The target is hydrogenase 3 maturation endopeptidase HyCI from a Thermoprotei archaeon.

Target sequence: MTSSARRDGERKLEELVARVSQRGGRVLILCIGNPLRGDDAFGYLVYRRLKEMGVSTVIYAGSTPENVMGLIARARPSLLIVVDALMGGRSGELVIASLPEVKSPLPLTTHSLPLDVLVRLAGLRPSQVVVLGAYASRLEFGAKPSDEIVGAAEEAALLLLRALSTCRA

Starting minibinder, the first template: NEDGPLDDEELKAFDKMLSRKEKKLENETDSKKRKQHLDNYEHVFKTLIKELKKDPDRGPKLAKKYTKRYDKIREKYKDYVQ

All structures and binding effects described here are computed predictions, and none has been measured.

## Variant 1: F45Y

Problem: Binder F45, in helix 2, has no stable contact with the target. Statement: F45Y would impair predicted recognition. True?

Solution: Not true; predicted recognition stays steady. Tyrosine makes no lasting contact either, so its hydroxyl probably has little to offer. The template is unchanged.

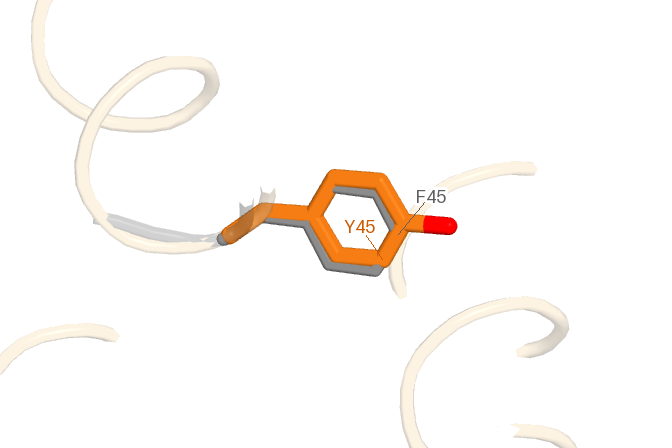
F45Y, with no target residue close enough to draw; close-ups show old side chains in gray, new ones in orange and target residues in blue. Dashes in these pictures mark polar contacts in a single prediction; only those that persist from model to model count as bonds in the text.

## Variant 2: K50R

Problem: Binder K50, in helix 2, has no persistent target partner. Assess whether K50R is likely to gain or lose affinity.

Solution: Likely to gain affinity. R50 forms a hydrogen bond to the backbone of target R120. Arginine keeps the positive charge but has a broader head with more hydrogen-bond donors, which may help it reach that backbone. K50R enters the template.

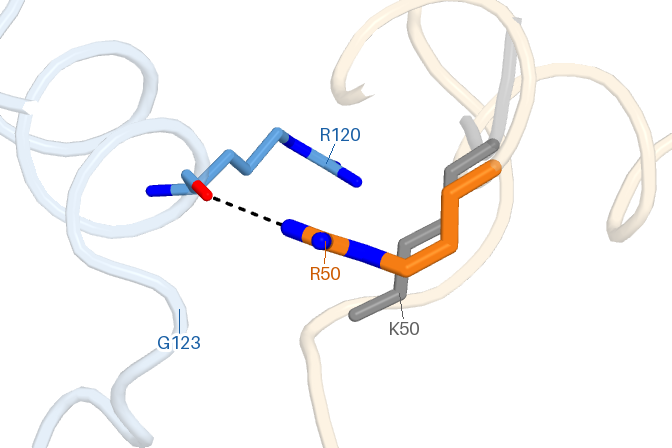
K50R, with target R120 and G123.

## Variant 3: E9A

Problem: Binder E9, in helix 1, does not consistently touch the target. What's E9A likely to do to binding?

Solution: Likely nothing. Alanine also stays clear of the target, suggesting that this negative charge matters little to the interface. The template keeps E9.

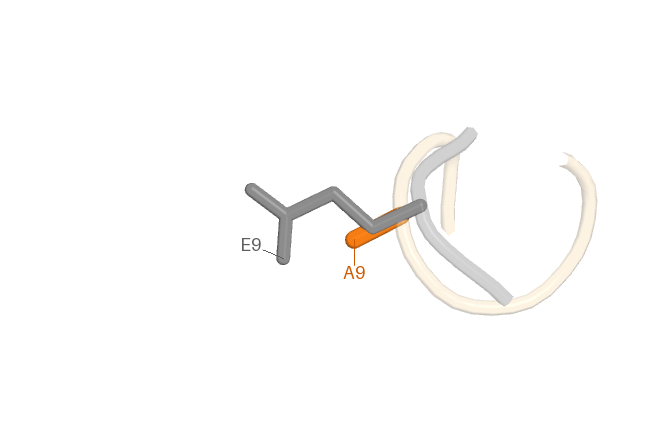
E9A, with no target residue near enough to draw.

## Variant 4: P60E

Problem: Binder P60 lies in helix 3, away from the target. Statement: P60E would impair predicted recognition. True?

Solution: Not true; recognition is expected to hold. Glutamate adds charge and relaxes proline's backbone constraint, but is apparently too remote to matter. P60 stays.

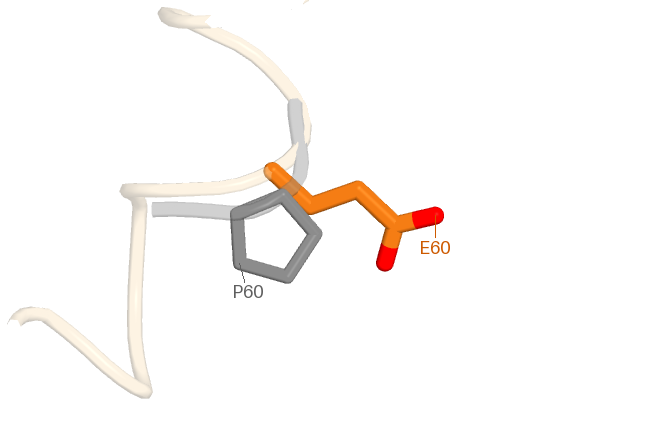
P60E, with no target residue within drawing range.

## Variant 5: H43V

Problem: Binder H43, in helix 2, rests against target M69 and G70 and hydrogen-bonds to the backbone of target L121. Assess whether H43V is likely to gain or lose affinity.

Solution: Likely to lose affinity, by a wide margin. V43 retains only the G70 contact, probably because valine is short and its side chain cannot form hydrogen bonds. Elsewhere, binder E2 picks up target V119 and R120, and binder K21 forms a salt bridge with target E66, but these do not compensate. H43 stays.

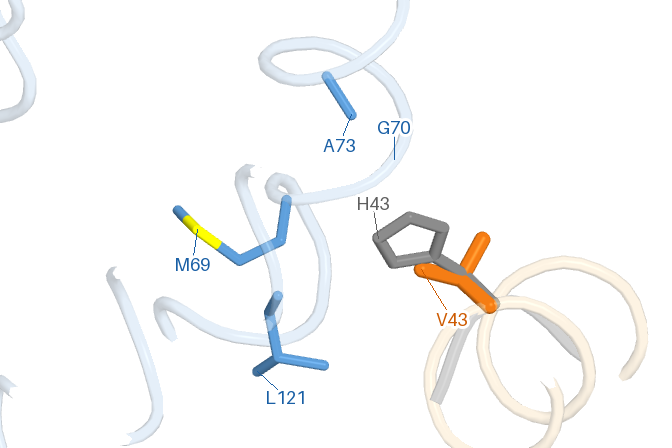
H43V, with target M69, G70, A73 and L121.

## Variant 6: G4E

Problem: Binder G4, in the N-terminal loop, hydrogen-bonds through its backbone to target R120. What's G4E likely to do to binding?

Solution: Likely nothing. E4 keeps the same bond, which needs no particular side chain, and its carboxylate forms no salt bridge with the arginine. The template keeps G4.

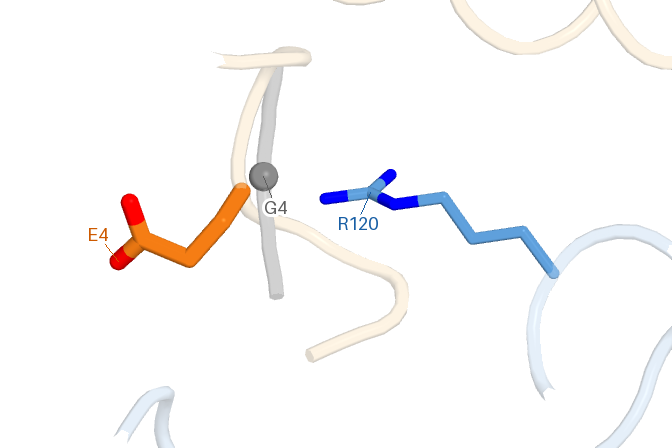
G4E, with target R120.

## Variant 7: L6F

Problem: Binder L6, in the same loop, lies against target R120. Statement: L6F would impair predicted recognition. True?

Solution: True; predicted recognition is severely impaired. The variant cannot be placed reliably on the target, so its contacts are unknown. Perhaps the rigid ring is too bulky for the space leucine fills. L6 stays.

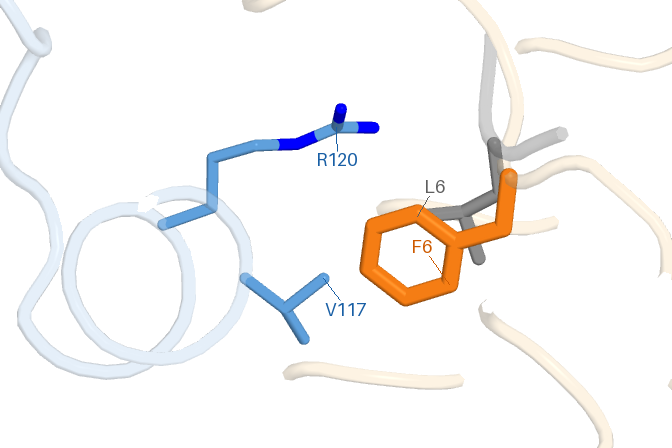
L6F, with target V117 and R120.

## Variant 8: N40H

Problem: Binder N40, in helix 2, touches target N67 and hydrogen-bonds to its backbone. Assess whether N40H is likely to gain or lose affinity.

Solution: Likely neither; affinity probably holds. H40 preserves those interactions and adds hydrogen bonding to the N67 side chain. Exposed polar groups can bond with water just as well, which may explain the lack of benefit. N40 stays.

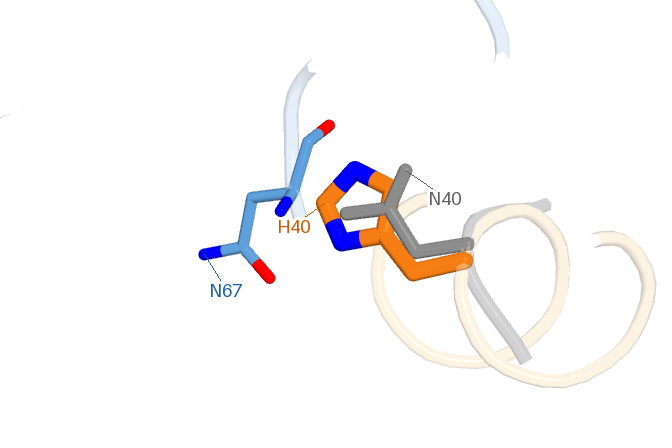
N40H, with target N67.

## Variant 9: A13I

Problem: Binder A13, in helix 1, sits against target P114. What's A13I likely to do to binding?

Solution: Likely nothing. I13 reaches target V117 as well as P114, while binder E10 loses its packing against target D116. This nonpolar spot seems to accept extra bulk without rewarding it. The template keeps A13.

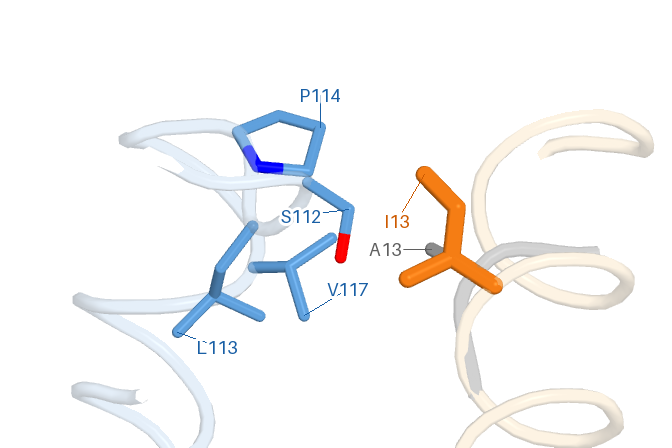
A13I, with target S112, L113, P114 and V117.

## Variant 10: V44I

Problem: Binder V44, in helix 2, only grazes target L121. Statement: V44I would impair predicted recognition. True?

Solution: Not true; recognition is predicted to improve. I44 still just brushes L121, so the contacts do not explain the gain. The extra carbon might improve packing within the binder. V44I joins K50R in the template.

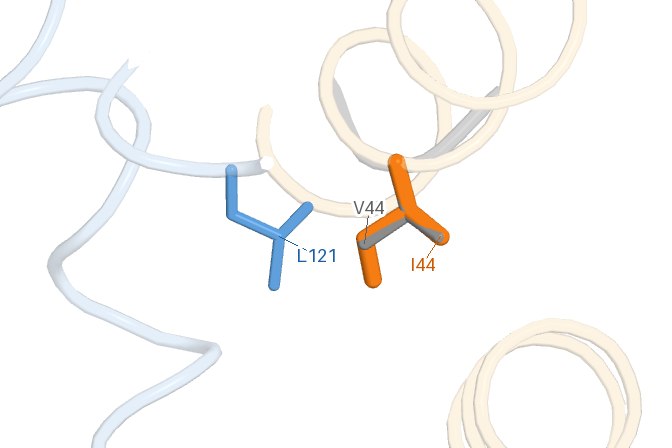
V44I, with target L121.

## Variant 11: E2D

Problem: In the current template, binder E2 lies in the N-terminal loop against target V119 and P126. Assess whether E2D is likely to gain or lose affinity.

Solution: Likely neither; affinity probably holds. The shorter aspartate leaves V119 and only skims P126, suggesting that glutamate's contacts with these nonpolar residues contribute little. E2 stays.

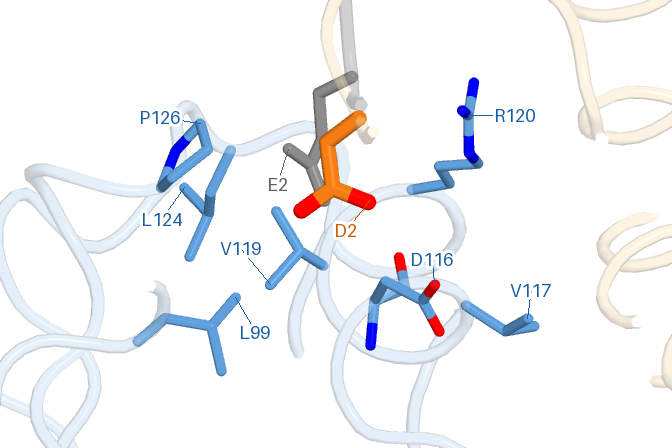
E2D, with nearby target residues including V119, R120 and P126.

## Variant 12: F14Y

Problem: Binder F14, in helix 1, nestles against target V117 and L121. What's F14Y likely to do to binding?

Solution: Likely diminish it greatly. Y14 touches the same residues, but probably pays a price for burying a hydroxyl in a hydrophobic patch. Nearby contacts shift too: binder N1 loses a backbone hydrogen bond to target R120, binder E10 stops packing against target D116, and binder D7 moves away from that like charge. F14 stays.

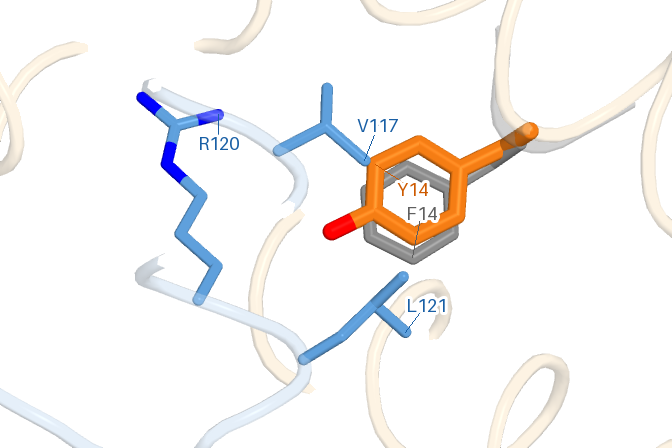
F14Y, with target V117, R120 and L121.

## Variant 13: K21I

Problem: Binder K21, in helix 1, hydrogen-bonds to target N67. Statement: K21I would impair predicted recognition. True?

Solution: Not true; predicted recognition stays steady. Isoleucine gives up the bond and finds no stable replacement, so this polar contact appears dispensable. The template keeps K21.

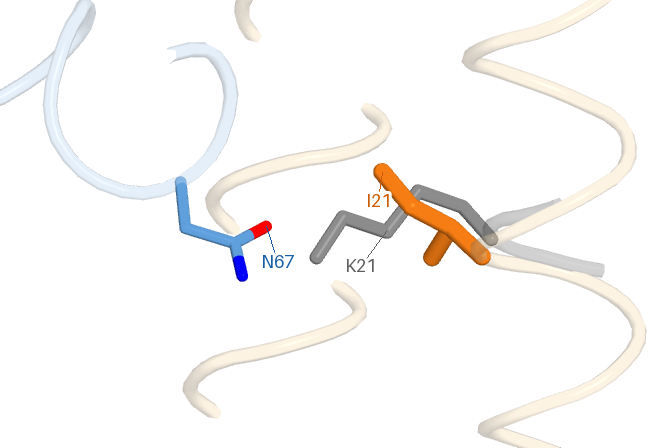
K21I, with target N67.

## Variant 14: D3L

Problem: Binder D3, in the N-terminal loop, makes no lasting target contact. Assess whether D3L is likely to gain or lose affinity.

Solution: Likely to gain affinity. L3 settles against target D116, V119, R120 and P126, although binder N1 loses its backbone hydrogen bond to R120. Leucine probably suits the nonpolar surfaces of V119 and P126, and it avoids bringing a negative charge toward D116. D3L enters the template.

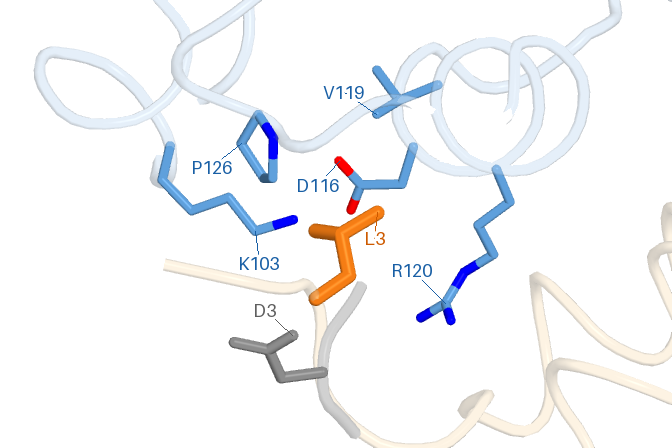
D3L, with target K103, D116, V119, R120 and P126.

## Variant 15: T47S

Problem: Binder T47, in helix 2, leans on target R120 and L121. What's T47S likely to do to binding?

Solution: Likely nothing. Lacking threonine's methyl, S47 touches only L121. Meanwhile binder N1 meets target E101, and binder N40 regains a hydrogen bond to the backbone of target N67. The lost contact may be minor, or offset by these shifts. T47 stays.

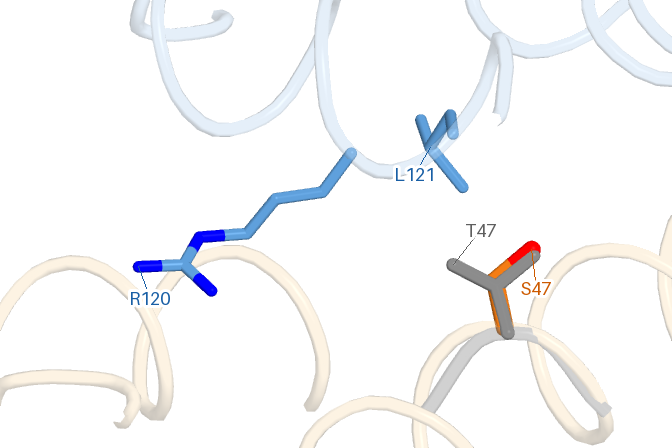
T47S, with target R120 and L121.

## What the target wants

The best design carries D3L, V44I and K50R. It is predicted to bind far better than the starting minibinder, with a confidently modelled interface.

Final sequence: NELGPLDDEELKAFDKMLSRKEKKLENETDSKKRKQHLDNYEHIFKTLIRELKKDPDRGPKLAKKYTKRYDKIREKYKDYVQ

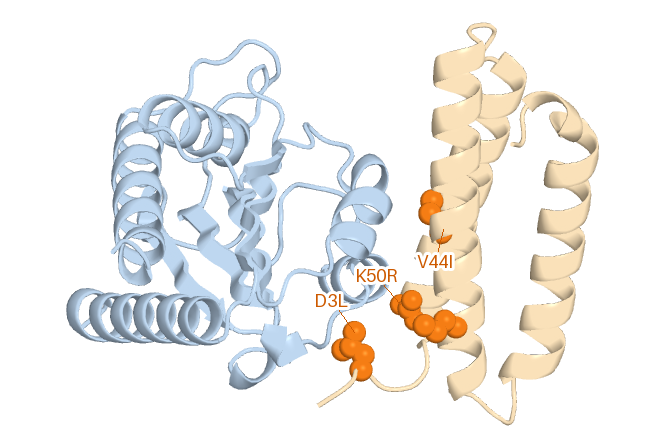
The final complex, with the target in pale blue, the binder in pale orange and side chains that differ from the start as orange spheres.

The predictions favor a binder that surrounds target R120 and covers the hydrophobic surface beside it. Binder L3 and L6 supply aliphatic packing around R120, with L3 extending to target V119 and P126. Binder F14 sets a nonpolar ring against target V117, R120 and L121. Isoleucine is preferred to valine at binder position 44, for reasons the contacts leave open.

They also favor side chains that can hydrogen-bond to the target's backbone: binder H43 to L121, and binder R50 to R120. Binder E10 and E51 form salt bridges with R120, while binder M17 covers target L113 and L121 and binder R20 pairs with target E66. Those positions go unedited, so their importance is untested.

Binder positions 2, 4, 9, 13, 21, 40, 45, 47 and 60 tolerate the edits tried, with no predicted gain. The changes to avoid, by these predictions, are phenylalanine in place of L6, a hydroxyl on the F14 ring, and short, nonpolar valine in place of H43.